User: The target is Autophagy-related protein 101 from Arabidopsis thaliana.

Target sequence: MNCEVCQLKELEVESFEIREVLRCILHTIVFHRALGLIRPKDIDLELFEITYVQCGEIEVEKKIDEKIEQFINWIEKHPNKKSQICLSFYEVKSKQPSWFTKIERLYWEQWYINLNVLQPTKPPVGKSHHSKLVMDPGEASEERSSRRTLLEQSLQEVLFQIIKFVNEKKDHVPPINDGVIYYPFEITIPSSSDSAFGMDMFKRILHSGHPSMLG

Starting binder: LIEQMSEEERQLLIIYADGFLSVMNNENPSIEKIKHAARFFVMSKKYGKTADEMVEVAKEIKAQQ

This is the structural model for those sequences.
Amino acid sequence: MNCEVCQLKELEVESFEIREVLRCILHTIVFHRALGLIRPKDIDLELFEITYVQCGEIEVEKKIDEKIEQFINWIEKHPNKKSQICLSFYEVKSKQPSWFTKIERLYWEQWYINLNVLQPTKPPVGKSHHSKLVMDPGEASEERSSRRTLLEQSLQEVLFQIIKFVNEKKDHVPPINDGVIYYPFEITIPSSSDSAFGMDMFKRILHSGHPSMLG
Amino acid sequence: LIEQMSEEERQLLIIYADGFLSVMNNENPSIEKIKHAARFFVMSKKYGKTADEMVEVAKEIKAQQ
């Protein structure tokens, strides 16, 4: 069984948009891989004309929000225009209580959320007598509206990617254990790593504990 | 299953299934159709049916219209 990887369309976001965008994407991924007997909730975004559905499970909400806040805090401390979050579904090799097991988690699907975090316009410089770098008010308003519209369209495309991928890619999904509401998942923030956006670590995990259909 | 659904749910399922199918057929769907596709999965999970099963339910309801 090979791990399926989905690279989502890159989104250009401003800092204040990050929370809603990530909530939308992460909850959508988890929802579409969720198992039956969930209590779904519709969420309307404040910034966009978009609705997404989440599982309605408090532990899922808490886990996602904690990782989003960690990401936002990391971005504030490391201003980097391009950042990445990875959501990984896995299964645990709990059938063998062996301390020699190299892999504790066998990943079977990974989602990469790619963000280009835009910085605000430069702050005022105390020595500047004028600022030709500041756009005219009408042009600034029009550019913000156009950017917002493009982001909304791009987020719409990302939701489309998720739904299509989940429905088309099914053969790698592990069997369901009774009583499980959703597959175990992990959210990581590999975006600062030159060594692969987390791909090198992912590749090492796959090679050393390559998942098989034996779960 | 159809008889377990209210008339409002039956009509909504027809609309939501159209959104789901628009998304799955690469029809460059509007945000409204993407929203409908998500709500289609809400009904699918509410009634414990796969997406394919719920599409067949929607077709049956539409045929009765």

Expert: All structures and binding outcomes here are computed predictions rather than laboratory measurements.

User: What happens with L12K, R39Q and M54L, one replacement in each of the binder's three helices?

Expert: The design scores as poorly as the start, which remains the running best. Neither has a reliable placement on the target, so there are no contacts to compare.

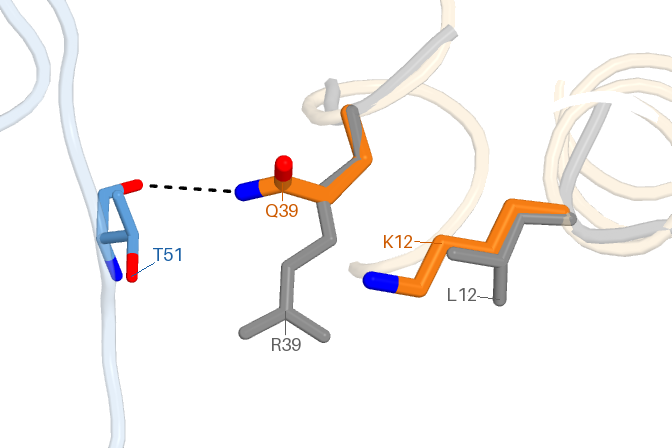
R39Q and L12K near target T51, with old side chains in gray, new ones in orange and target residues in blue. In every panel, a dashed line is a polar contact in that particular model; the description keeps to bonds found in a majority of the models.

User: What about N26W and P29Y in the first loop, with I34G and V42M in helix 2?

Expert: This scores level with the start. Adding aromatic rings to the loop and reshaping helix 2 leaves the binder's position unresolved, and nothing is kept.

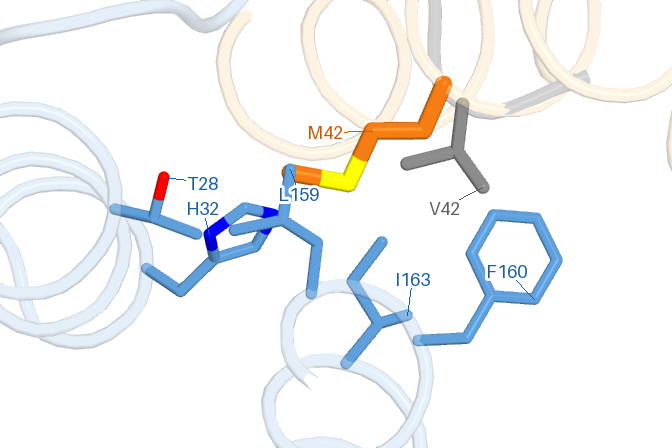
V42M with target T28, H32, L159, F160 and I163.

User: And I31W, F41S and K45F, all in helix 2?

Expert: Predicted binding stays just as poor. The helix loses one aromatic side chain and gains two, yet no dependable interface appears.

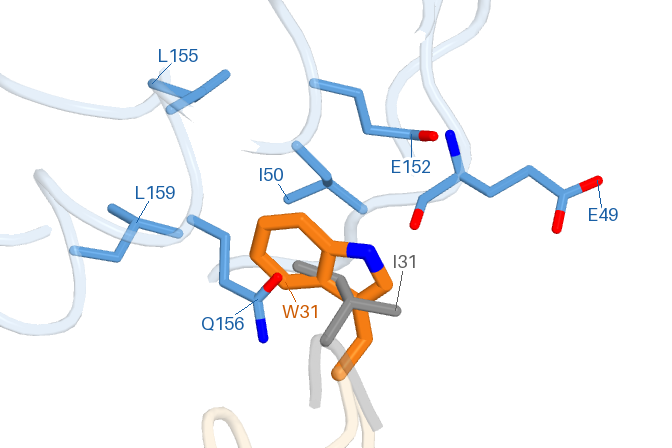
I31W with target E49, I50, E152 and Q156.

User: Suppose helix 2 takes I34F, A38F, V42Y and K45I.

Expert: Again the design ties with the start. A bulkier, more hydrophobic helix does not settle where the binder sits.

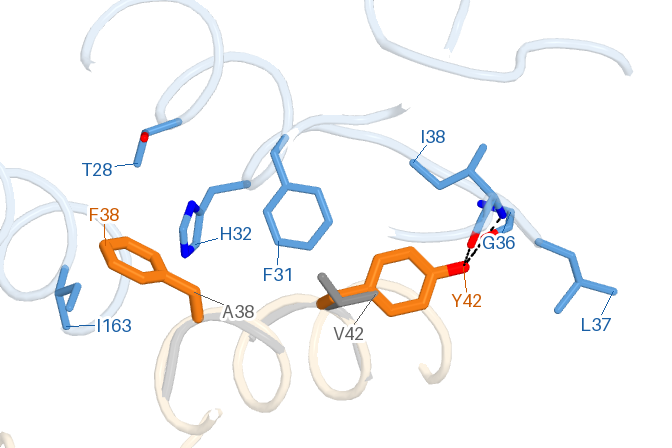
V42Y and A38F with target residues including F31, H32 and I163.

User: How does M24I in helix 1 do with R39Q and F41G in helix 2?

Expert: It scores no differently from the start. The set adds a branched side chain and removes a charge and a ring, but the docking remains uncertain.

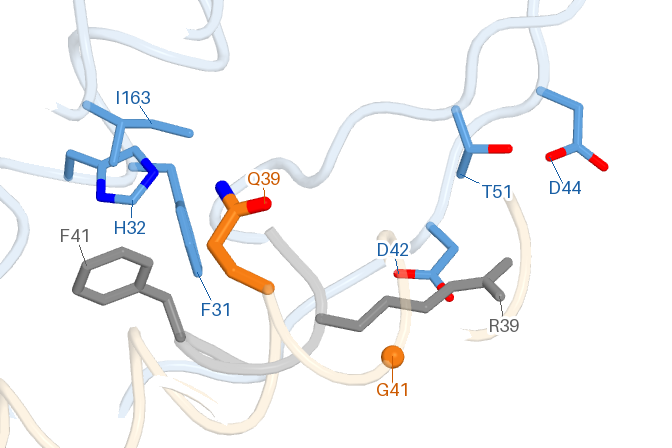
R39Q and F41G with target F31, H32, D42 and D44.

User: What about F20H and M24L in helix 1, plus S30N in the loop?

Expert: They leave predicted binding equally weak. There is still no trustworthy arrangement to interpret, and the start remains the running best.

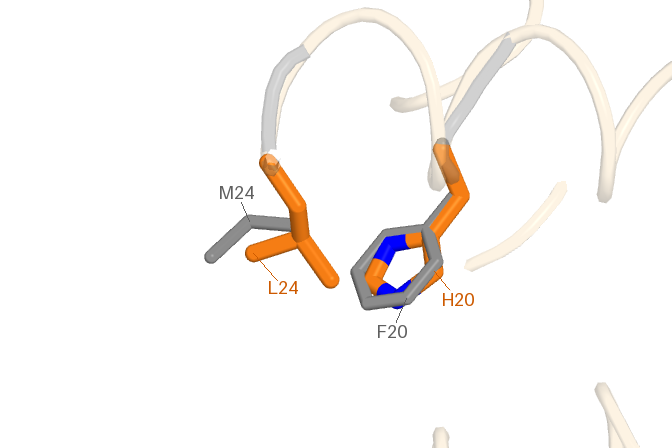
M24L and F20H, with no target residue close enough to draw.

User: What does I31K in helix 2 do alone?

Expert: It scores far above the start and becomes the running best. With isoleucine the binder has no clear placement, whereas lysine lies against target E49 and T51 and forms a salt bridge with E49. A polar, positive tip probably suits this acidic neighborhood much better than a hydrocarbon side chain does.

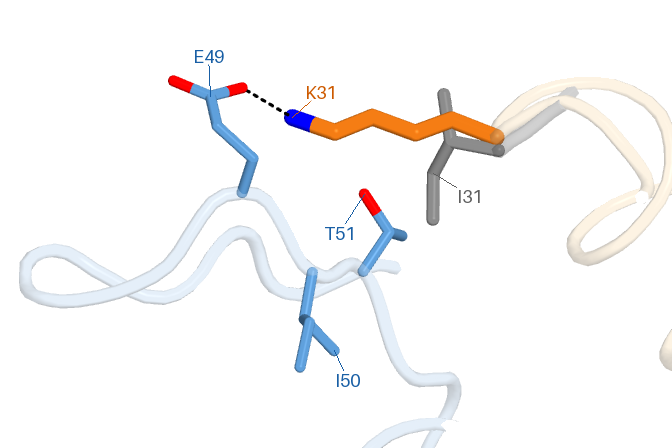
I31K with target E49, I50 and T51.

User: Keeping K31, what about R39H in the same helix?

Expert: That is predicted to weaken binding greatly, so R39 stays. Arginine rests against target P40 and forms a salt bridge with target D42. Histidine touches and hydrogen-bonds to D42, but it is shorter and mostly uncharged, so the lost reach and charge are the likely cause. Helix 1 contacts change too, with binder F20 and M24 both leaving target N167.

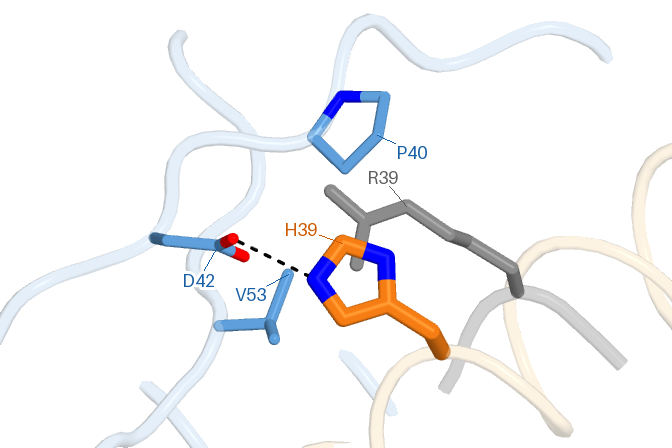
R39H with target P40, D42 and V53.

User: How do N26G in the loop and A38I and F41A in helix 2 fare?

Expert: The design scores above the running best, and all three replacements carry forward. Glycine gives up asparagine's hydrogen bond to target K164. At binder position 38, isoleucine keeps target V53 and trades target F31 for I163. Position 41 does roughly the reverse: phenylalanine touches target H32 and I163, while alanine touches F31. Moving bulk one turn along the helix may fit this hydrophobic surface better, though no single replacement can take the credit.

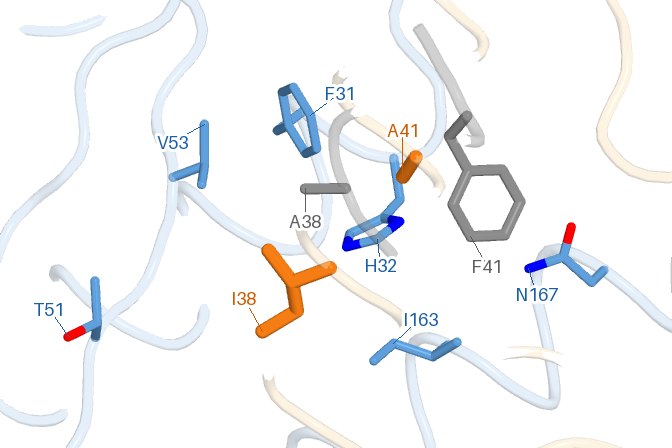
A38I and F41A with target F31, H32, V53 and I163.

User: From there, what about G26D, I34L and I38T?

Expert: Predicted binding is about unchanged, so none is kept. Aspartate, like glycine, only grazes target K164. Leucine keeps isoleucine's contact with target F160 and exchanges Q156 for L159, while the smaller, more polar threonine holds target V53 but loses I163. Gains and losses may cancel.

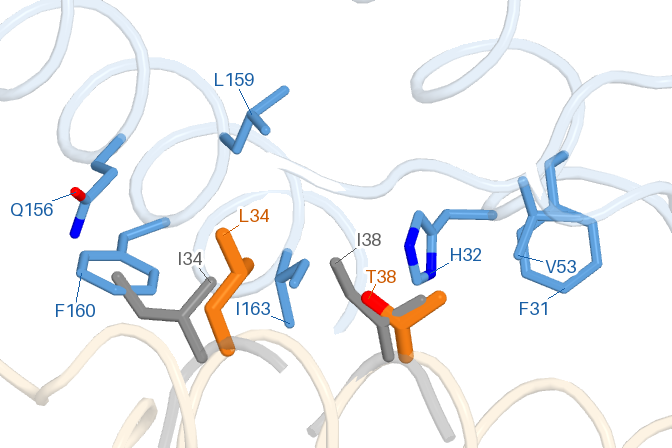
I38T and I34L with target V53, L159, F160 and I163.

User: And V23I in helix 1 with K31N, I34L and R39Q?

Expert: This probably scores below the running best and is set aside. Binder I23 touches target F160 and I163 as valine does, and L34 adds target L159. Binder N31 keeps a hydrogen bond to the target E49 backbone and makes one to Q156, but lysine's salt bridge is gone. Binder Q39 loses the bridge to target D42. The missing charge pairs plausibly outweigh the added packing.

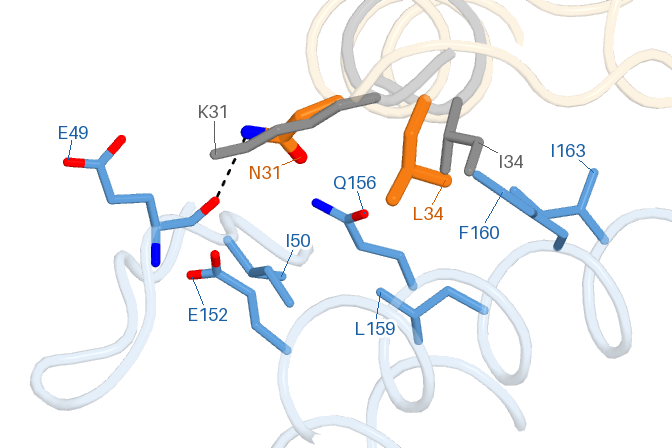
I34L and K31N with target E49, Q156, L159 and F160.

User: What does A51H in helix 3 do?

Expert: It scores about level with the running best, so A51 stays. Alanine hardly reaches target N167, while histidine hydrogen-bonds to it. Packing lost elsewhere, including binder I38 against target V53, may offset that bond.

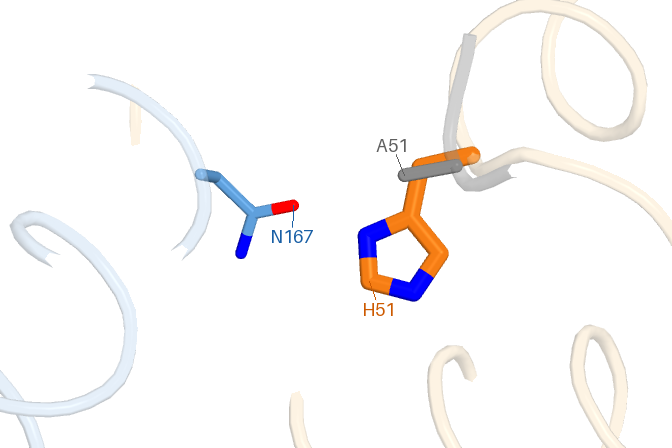
A51H with target N167.

User: And T50F, in the loop just before it?

Expert: Predicted binding hardly changes, and T50 stays. Threonine has no lasting contact, whereas phenylalanine leans on target K170. Other contacts come and go, with binder M24 gaining target I163 as binder V23 and A37 lose it. An extra contact need not improve the whole interface.

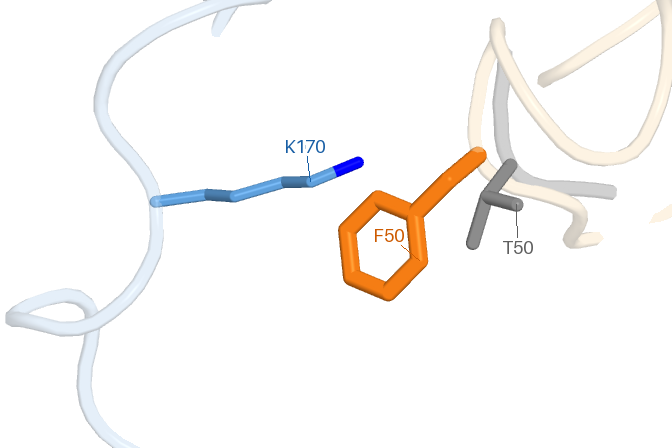
T50F with target K170.

User: What if V23I, K31N and R39Q come with G26D?

Expert: The set is predicted to weaken binding, with some doubt, and is not kept. Binder I23 retains valine's partners, and D26 gains a salt bridge with target K164. However, binder N31 and Q39 offer hydrogen bonds to the target's E49 backbone and D42 without the former salt bridges. Both designs carrying this neutral pair seem to slip, which suggests that positive charge helps at one or both positions.

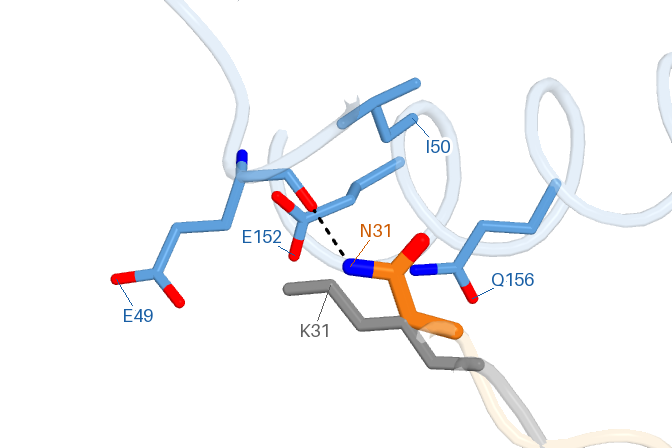
K31N with target E49, I50, E152 and Q156.

User: How does the loop replacement P29L do alone?

Expert: It scores below the running best, so it is not adopted. Proline and leucine both sit against target F160, so that contact does not explain the drop. Binder K31 loses its backbone hydrogen bond to target E49, and binder I34 trades target Q156 for L159. Proline's rigidity may help position helix 2 in this sequence.

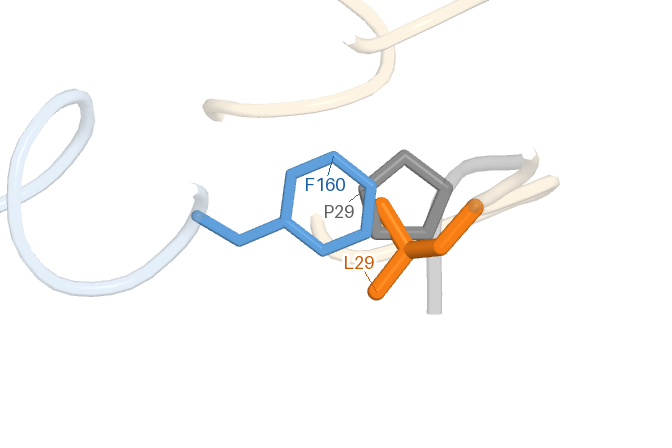
P29L with target F160.

User: What about V23W, E27K, A41Y and A51E, spread over the three helices and the first loop?

Expert: The design scores far below the running best and no longer docks reliably. Beforehand, binder V23 meets target F160 and I163, and A41 meets target F31, while binder E27 and A51 only skim the surface. Large rings at 23 and 41 may crowd the interface, but their effects cannot be separated from the charge changes.

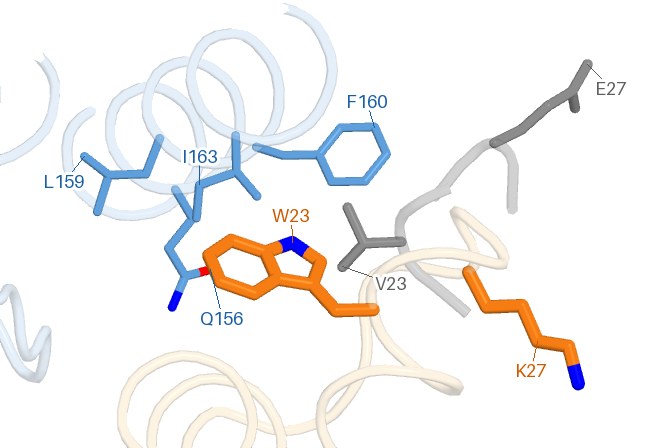
V23W and E27K with target Q156, L159, F160 and I163.

User: And P29M, A37L, V42A and D52E?

Expert: These are predicted to weaken binding sharply, leaving no credible placement. In the running best, binder P29 touches target F160, A37 touches target I163, V42 covers target F31 and V53, and D52 in helix 3 pairs with target K170. Leucine might overfill position 37 and alanine leave a gap at 42, though neither is tested alone.

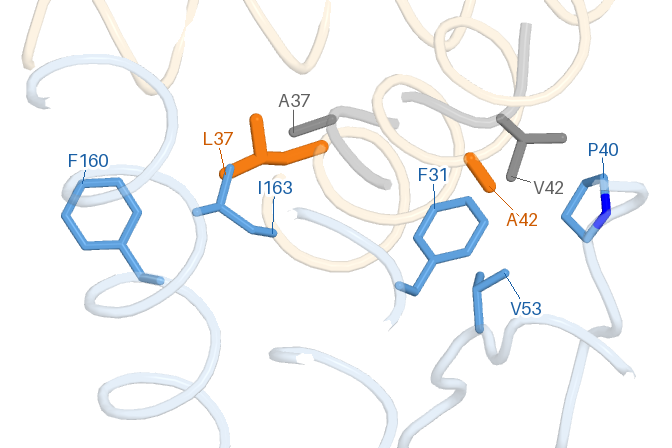
V42A and A37L with target F31, V53, F160 and I163.

User: What comes of M24Q, I34N and A37M?

Expert: The design scores far below the running best, and the binder shifts on the target. Binder position 24 leaves target N167 and E168 for F160, and position 37 moves from target I163 to F160. Asparagine at 34 loses F160 and hydrogen-bonds to the target T51 backbone. Making two hydrophobic residues polar while enlarging a small one probably spoils the original fit. None is kept.

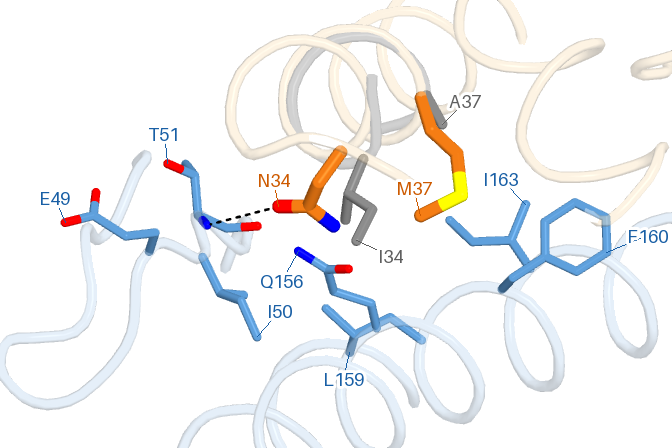
I34N and A37M with target T51, Q156, F160 and I163.

User: How about V23I, G26D, P29L and I34L together?

Expert: This combination is predicted to strengthen binding and becomes the running best. Binder I23 keeps target F160 and I163, L29 keeps F160, and L34 adds target L159 to Q156 and F160. Binder D26 forms a salt bridge with target K164, which glycine scarcely reaches. P29L scores lower alone, and the others appear in designs that bring no gain, so context seems to matter. The three aliphatic side chains may fit around F160 jointly while aspartate steadies the loop.

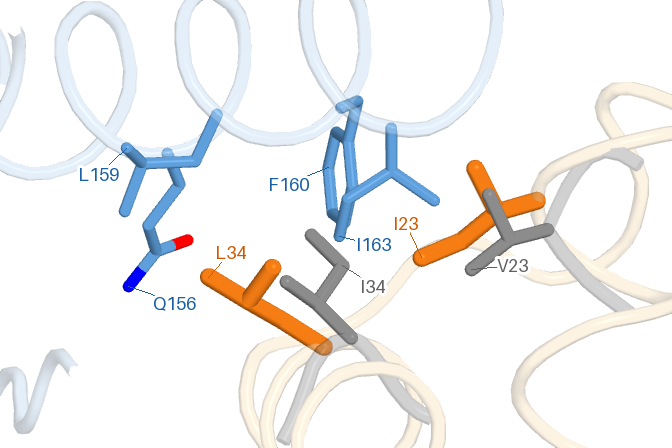
I34L and V23I with target Q156, L159, F160 and I163.

User: Which design is best overall?

Expert: That one, which scores far above the start and has a confidently predicted interface. It carries V23I, N26D, P29L, I31K, I34L, A38I and F41A.

Its sequence is: LIEQMSEEERQLLIIYADGFLSIMNDENLSKEKLKHAIRFAVMSKKYGKTADEMVEVAKEIKAQQ

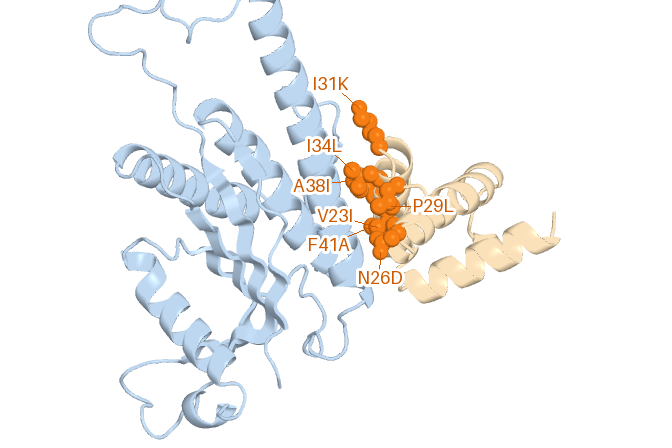
The final complex, with the target in pale blue, the binder in pale orange and side chains that differ from the start as orange spheres.

User: What does this target want from a binder?

Expert: The predictions favor a hydrophobic center bordered by matched charges. Medium-sized aliphatic side chains at binder positions 23, 29 and 34 surround target F160, while binder F20 and M24 cover the same target helix around N167. On the neighboring patch, binder I38, A41 and V42 meet target F31 and V53, and binder K45 hydrogen-bonds to the backbone of target F31 and A34.

The clearest evidence, from single replacements, favors lysine at binder position 31, which ends up paired with target E49 and E152, and arginine at 39, paired with target D42. Binder D26 and D52 complement target K164 and K170, though their contributions are not isolated.

The predictions argue against neutralizing binder positions 31 and 39, or replacing P29 with leucine on its own. Combinations that enlarge A37, put large rings at 23 and 41, make 34 polar or shrink V42 also score poorly, although the blame within each is uncertain. Extra contacts at binder positions 50 and 51 bring no predicted gain.